Redesigning a minibinder against a DUF4440 domain-containing protein

The target is a DUF4440 domain-containing protein from Actinomycetes.

Target sequence: MSDVDCGVKSELDELMKVFLGAFTNTGGRAPDVDAVRKVFIPEGMIIKNLGGEPVVHDLDSFIEPRRRILTDGTLTDFSEWEVAERTEIFGSIAHRFSEYRKSGRHGGVWFEGEGRKTTQFVRTPAGWRMSSMAWDDLPAPTGDGPGRAQPPAASSAPSGTS

Starting binder sequence: SPPAFRSMSPEELARFLLQLVRNRRRSGRGNEDYDAQLLAFAQFMRHQSREARREFMEAVARLGNEEDRREIEALLESADALSI

The two are predicted to dock like this:
Amino acid sequence: MSDVDCGVKSELDELMKVFLGAFTNTGGRAPDVDAVRKVFIPEGMIIKNLGGEPVVHDLDSFIEPRRRILTDGTLTDFSEWEVAERTEIFGSIAHRFSEYRKSGRHGGVWFEGEGRKTTQFVRTPAGWRMSSMAWDDLPAPTGDGPGRAQPPAASSAPSGTS
Amino acid sequence: SPPAFRSMSPEELARFLLQLVRNRRRSGRGNEDYDAQLLAFAQFMRHQSREARREFMEAVARLGNEEDRREIEALLESADALSI
Repeated sequence: MSDVDCGVKSELDELMKVFLGAFTNTGGRAPDVDAVRKVFIPEGMIIKNLGGEPVVHDLDSFIEPRRRILTDGTLTDFSEWEVAERTEIFGSIAHRFSEYRKSGRHGGVWFEGEGRKTTQFVRTPAGWRMSSMAWDDLPAPTGDGPGRAQPPAASSAPSGTS
Repeated sequence: SPPAFRSMSPEELARFLLQLVRNRRRSGRGNEDYDAQLLAFAQFMRHQSREARREFMEAVARLGNEEDRREIEALLESADALSI
């Protein structure tokens, strides 16, 4: 990797860290969801594709529902982090494949999750920015359905295993 | 073991969730068993097609009342937003 690409890679790593950190409200910390606007071009596209049909968001339609649930008590102690990545830089464009994990409490119920993201980056006069992102949360593990008896000790957050 | 939700029709899902919501209402807020089942259901529905979700909500409208429908819609909307 050239010296220029090492510096670019570090900048792209930071953009991803800012994006994922925007949703953190652990310990009662207020989320910084507007940080998404700082790392995206204004025309950014964020696409949810969980196995049904893709849902295409602009920045407003992505940010505002998440601002609401991260600040009204619905979703607390939330964090999401990258556990693996592969980034390729092609001059003034780049792409990144990420594997991520997340955890939080929704309506008082602890959850954990994981998935994959693909992110496109472009260099602008103001620096590198994200131009698009798509993500795919993996389904919850089997055995969370209504036809399965739950262990008596599993009435709250996930401290037990069966 | 296969997940029970995946084997259920939209109408069966609607009947199950309507029963769950009504039971939760009777037992009061903070019943962790009902809350965990509601979240598991909402997470399952996030992965279903637009058509499957529409059929589910149509069944809810037929089988439940307006309070039931509003509560289920709010659950599904909040669960969609936790996907980030």

All structures and changes in binding described here are computed predictions, and none has been confirmed by measurement.

The first candidate, P3S+S78A, is predicted to hurt binding. In the starting binder, P3 lies in a loop with no lasting target contact, while S78 in helix 4 hydrogen bonds to target H106. Alanine lacks the hydroxyl for that bond, which may explain the loss, although the candidate cannot be placed reliably on the target. The starting design is kept.

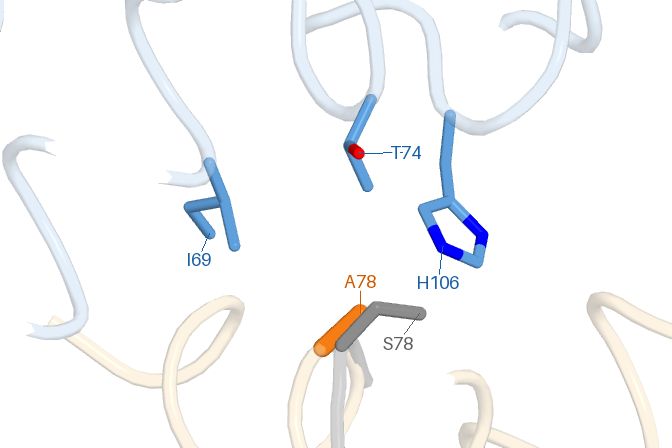
S78A beside target I69, T74 and H106, with the old side chain in gray, the new one in orange and target residues in blue. Dashes in these pictures mark polar contacts in a single prediction; a bond that most other predictions lack is treated as absent in the text.

In predicted binding, D35N+L82N outperforms the starting design. Binder position 35, in helix 2, only grazes target G107 and V109 with either side chain. In helix 4, N82 preserves the leucine's packing against target L75, H106 and F111 and its backbone hydrogen bond to target K102, and its amide adds a hydrogen bond to H106. That bond is a plausible source of the gain, though neither replacement is tested alone. Both are carried forward.

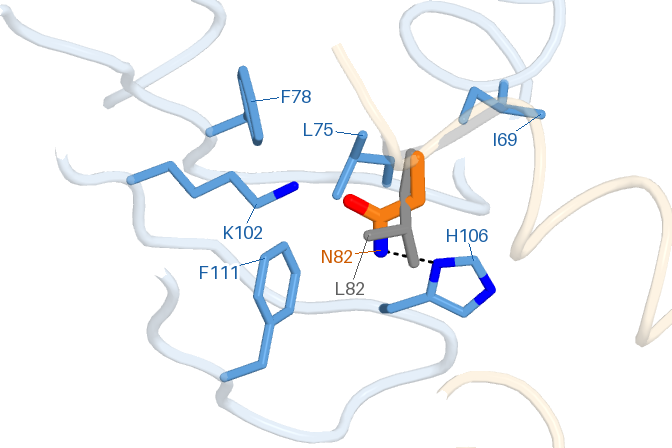
L82N among target L75, K102, H106 and F111.

With L18V+A81D+N82A, the binder's modelled hold on the target tightens. Binder position 18, in helix 1, stays out of the interface, and D81 in helix 4 rests against target P65 and I69 as alanine did. A82 gives up the asparagine's hydrogen bonds and only brushes its surroundings, while binder H47 loses its packing against target D137. These contacts do not explain the improvement. All three replacements enter the best design so far.

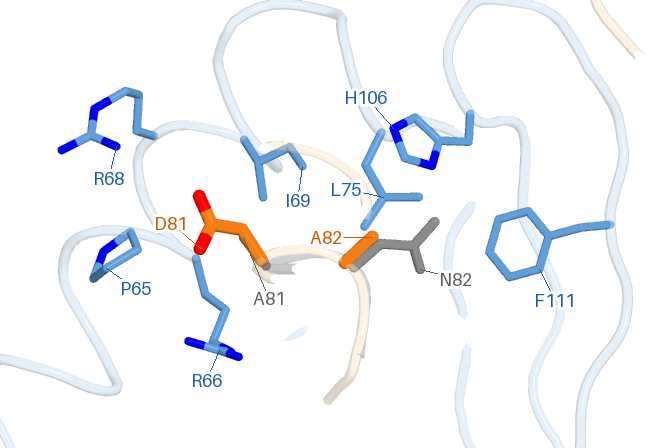
N82A and A81D with target P65, R66, I69, L75 and H106.

Carrying Q48E+A79L+A82F, the binder is expected to bind far worse than the best design so far. Its loop position 48 remains at the fringe of target G52. In helix 4, L79 now lies against target H106, and F82 against target L75, H106 and F111, where the alanines made only light contact. Two larger side chains may crowd this patch, but the added contacts alone do not account for the loss. The candidate is dropped.

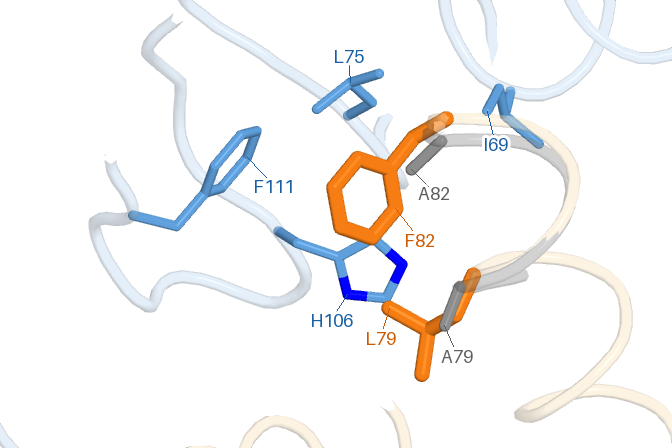
A82F and A79L with target I69, L75, H106 and F111.

The computed affinity of the R46K+A82P candidate decreases sharply. Binder R46, in helix 2, lies against target L50 and forms a salt bridge with target D137, whereas K46 holds no steady contact despite having the same charge. P82 meets target L75, H106 and F111, but proline lacks a backbone NH and may distort helix 4. The binder shifts, its R24 pairing with target D72 while its L39 and H47 lose contacts. Either replacement could be responsible, and neither is kept.

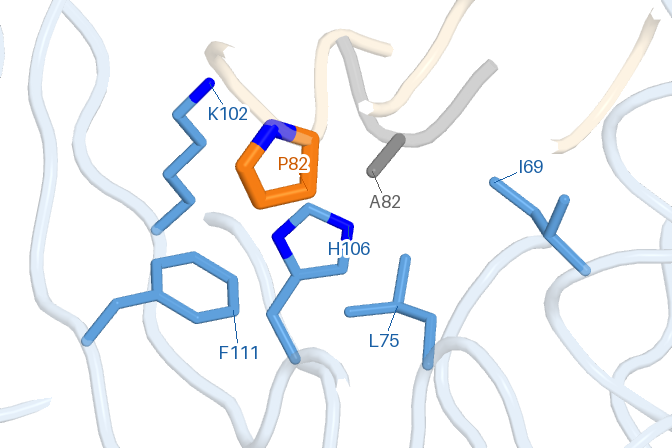
A82P with target L75, K102, H106 and F111.

S49G+A79L+S83A appears in the predictions to hurt binding badly. The binder loses a glancing contact between loop position 49 and target G52, and gains packing between L79 and target H106. In its terminal loop, A83 retains a backbone bond to target R66 and touches target W135, but cannot make the serine's hydrogen bonds to W135 and D137. The missing hydroxyl is a likely contributor, though its effect is not isolated. The candidate is set aside.

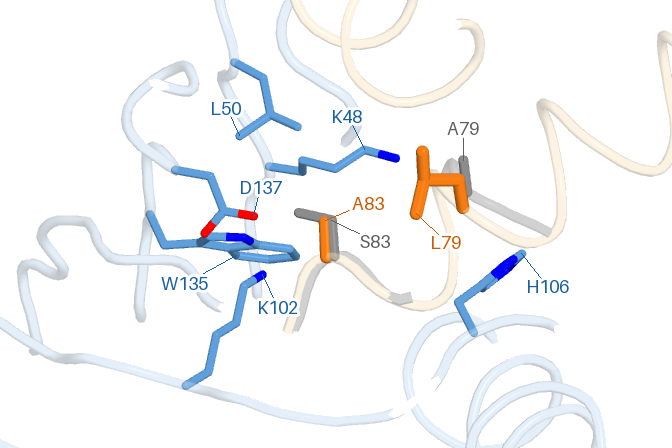
S83A and A79L with target H106, W135 and D137.

The P2G+H47F candidate underperforms the best design so far in modelled binding. G2, near the binder's N terminus, just reaches target G145. In helix 2, H47 hydrogen bonds to the backbone of target L50 and sits against target L50, L138 and P139. Phenylalanine extends that packing to target D137, but its ring cannot form the bond, and the binder shifts. This suggests that the polar ring is useful here, and both replacements are discarded.

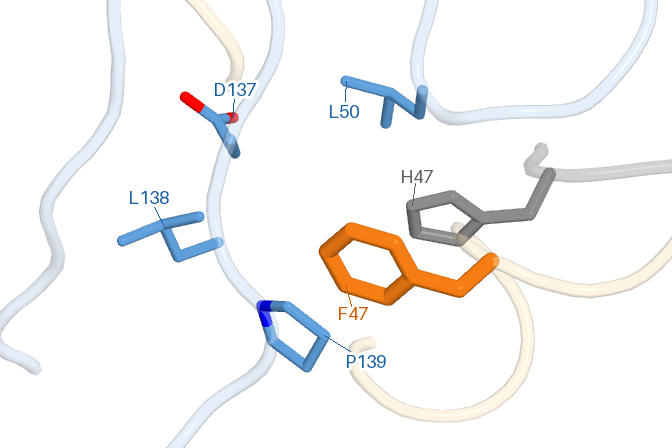
H47F with target L50, D137, L138 and P139.

With P2D+S78G, the predicted hold on the target loosens. Binder D2 only skims target G143. G78 loses the serine's hydrogen bond to target H106, and glycine may also make helix 4 less stable. Alanine and glycine at this position have both fared worse, which points to the hydroxyl, although each came with another replacement. The binder keeps P2 and S78.

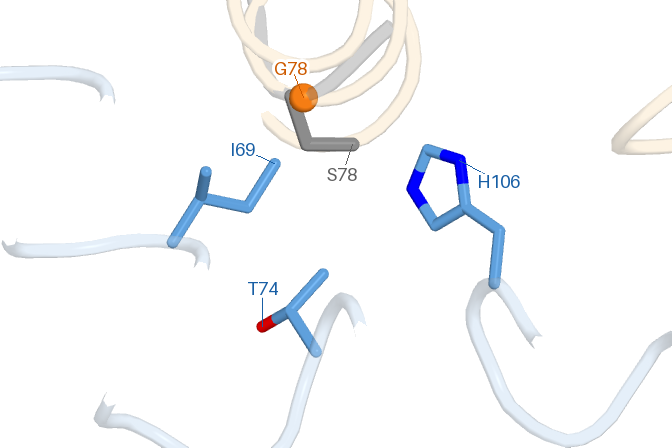
S78G with target I69, T74 and H106.

Carrying N35M+I84F, the binder is predicted to bind worse than the best design so far. Its M35 settles against target V109. At its C terminus, I84 fits against target F23, R66 and F78, with a backbone hydrogen bond to target K117. F84 keeps these and also reaches target F62, L75 and W135. The wider contact offers no clear reason for the loss, though a rigid ring may fit less comfortably. Neither replacement is retained.

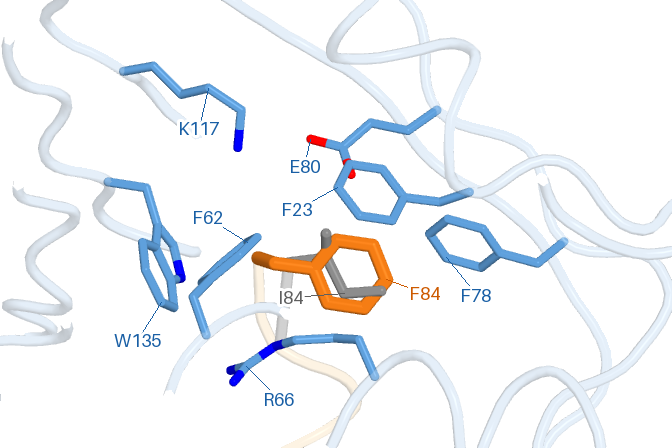
I84F among target F23, F62, R66, F78 and W135.

For R46L+S83V+I84R, the computed affinity falls steeply. Binder L46 loses the salt bridge to target D137, and V83 loses the serine's hydrogen bonds. Binder R84 leaves the hydrophobic site at target F23 and F78 to pair with D137, and the binder moves on the target. The new salt bridge apparently cannot make up for so many disturbed anchors, and the candidate is dropped.

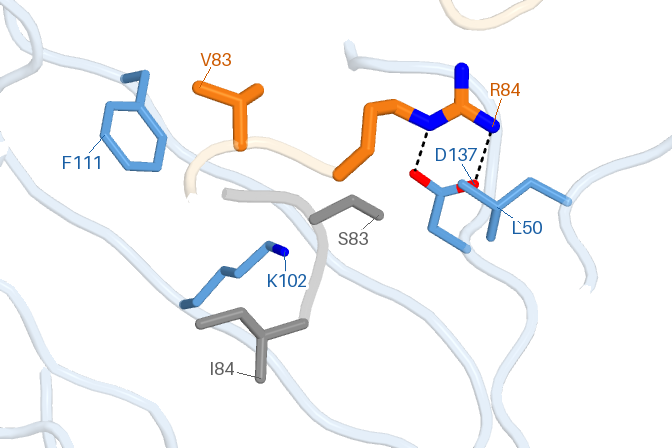
I84R and S83V with target L50, K102, F111 and D137, the old binder superimposed on the new pose.

Compared with the best design so far, P2T+A79Q+D80Q produces far looser predicted binding. Binder T2 makes no lasting contact, and Q79 both touches and hydrogen bonds to target H106. In helix 4, D80 forms a salt bridge with target K48 and a backbone bond to target R66, which neutral Q80 exchanges for hydrogen bonds to K48. Those may be a poor substitute for the charge pair. None of these replacements is kept.

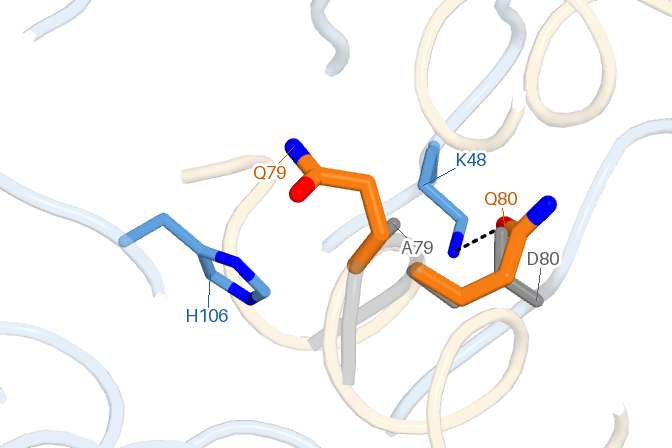
D80Q and A79Q with target K48 and H106.

L75Y+A79V is predicted to help binding. Binder L75 has no steady target contact and A79 only a faint one, but Y75 and V79, a turn apart on helix 4, both press against target H106. Elsewhere, binder N35 gains a hydrogen bond to the backbone of target G107 and binder A82 settles against target L75, while binder H47 loses its bond to target L50. Enclosing the H106 ring probably helps, though the credit belongs to the pair. This becomes the best design so far.

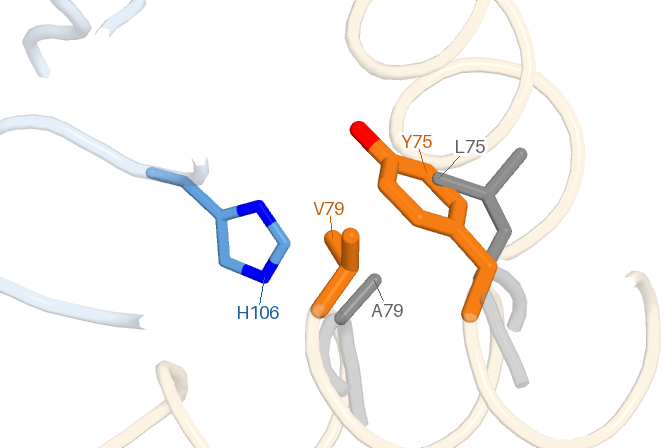
A79V and L75Y beside target H106.

In computed binding, H47T+V79T falls far short of the best design so far. Binder H47 now hydrogen bonds to the backbone of target D137 and rests on target P139, whereas the shorter threonine scarcely reaches P139. Binder T79 still meets target H106, with a hydroxyl in place of a methyl group. The lost histidine contacts are the more visible explanation, but added polarity at 79 may contribute. Both replacements are rejected.

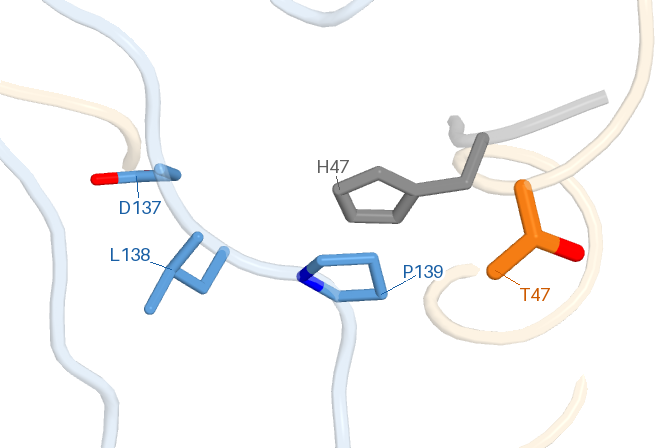
H47T with target D137, L138 and P139.

With D80K+S83T, the modelled hold loosens greatly. Binder K80 puts a positive charge near target K48, and the salt bridge disappears. Binder T83 lies against target L50, W135 and D137 but, despite its hydroxyl, does not reproduce the serine's side-chain hydrogen bonds. Its extra methyl group may prevent the necessary orientation. Either loss could matter, and D80 and S83 stay.

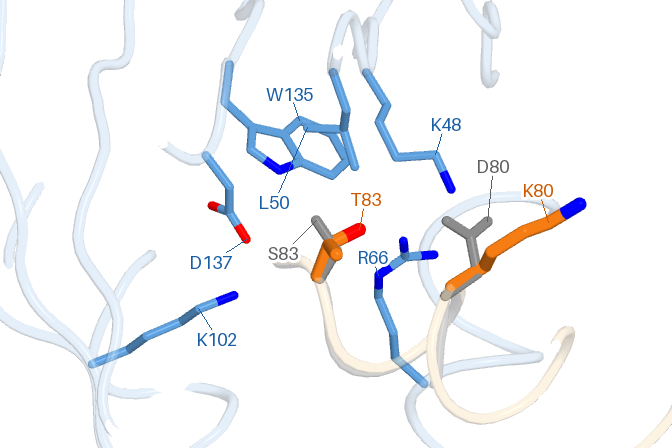
S83T and D80K with target K48, R66, W135 and D137.

Carrying F16W+R24K, the binder is expected to bind much like the best design so far. Both positions lie in helix 1 and make no steady target contact before or after replacement, which is consistent with the outcome despite small adjustments elsewhere. The replacements are not carried forward.

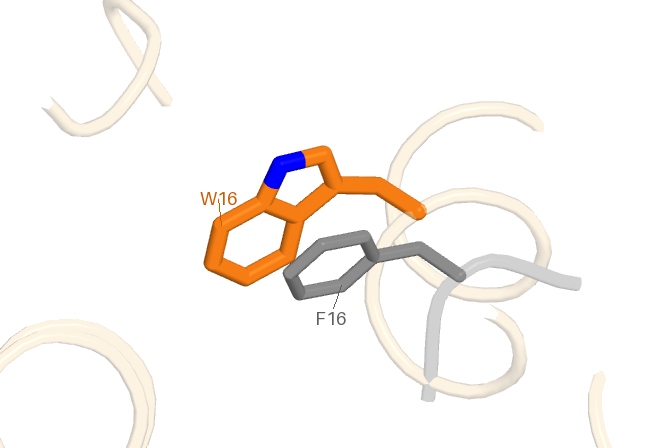
F16W, with no target residue close enough to be drawn.

The predicted affinity of the E32R+V79L candidate decreases. Binder E32, in helix 2, has no steady contact at this stage, whereas R32 approaches target R105 and may be repelled by it. Binder L79 keeps the packing against target H106 and adds a backbone bond to it, but binder L39 loses its own contact with H106. Repulsion, crowding or both could be at work, and the candidate is dropped.

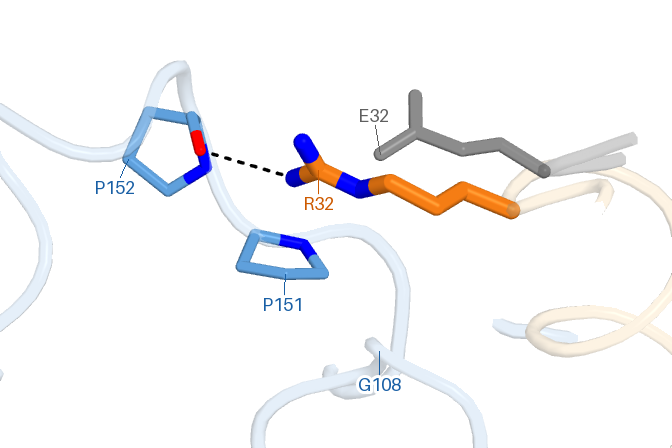
E32R with target G108, P151 and P152.

The best design overall carries L18V+D35N+L75Y+A79V+A81D+L82A. It is predicted to bind far better than the starting design, and its interface is modelled with confidence.

Final binder sequence: SPPAFRSMSPEELARFLVQLVRNRRRSGRGNEDYNAQLLAFAQFMRHQSREARREFMEAVARLGNEEDRREIEAYLESVDDASI

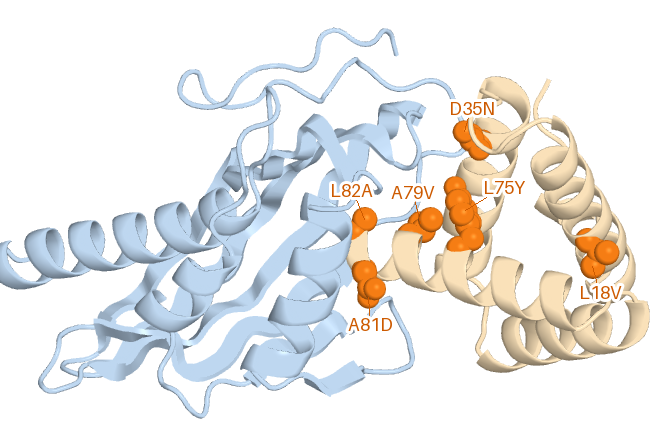
The final complex, with the target in pale blue, the binder in pale orange and side chains that differ from the start as orange spheres.

Against this target, the predictions favor an interface carried by the binder's helix 4 and terminal loop. Target H106 is best surrounded by aromatic Y75, the hydroxyl of S78 and compact, nonpolar V79, supported by binder L39. The binder also does best with acidic D80 facing target K48, small polar S83 bonding to target W135 and D137, and aliphatic I84 against target F23 and F78. In helix 2, the favored residues are R46, whose long cationic side chain reaches target D137, and H47, which combines packing with a hydrogen bond to the target backbone.

The predictions disfavor removing these charges and hydrogen bonds, placing phenylalanine or proline at binder position 82, placing phenylalanine or arginine at 84, and bringing like charges together. Because every candidate combines replacements, these individual preferences remain inferences. Taken together, they favor preserving the polar anchors and adding packing selectively around target H106, since more contact alone often fails to improve predicted binding.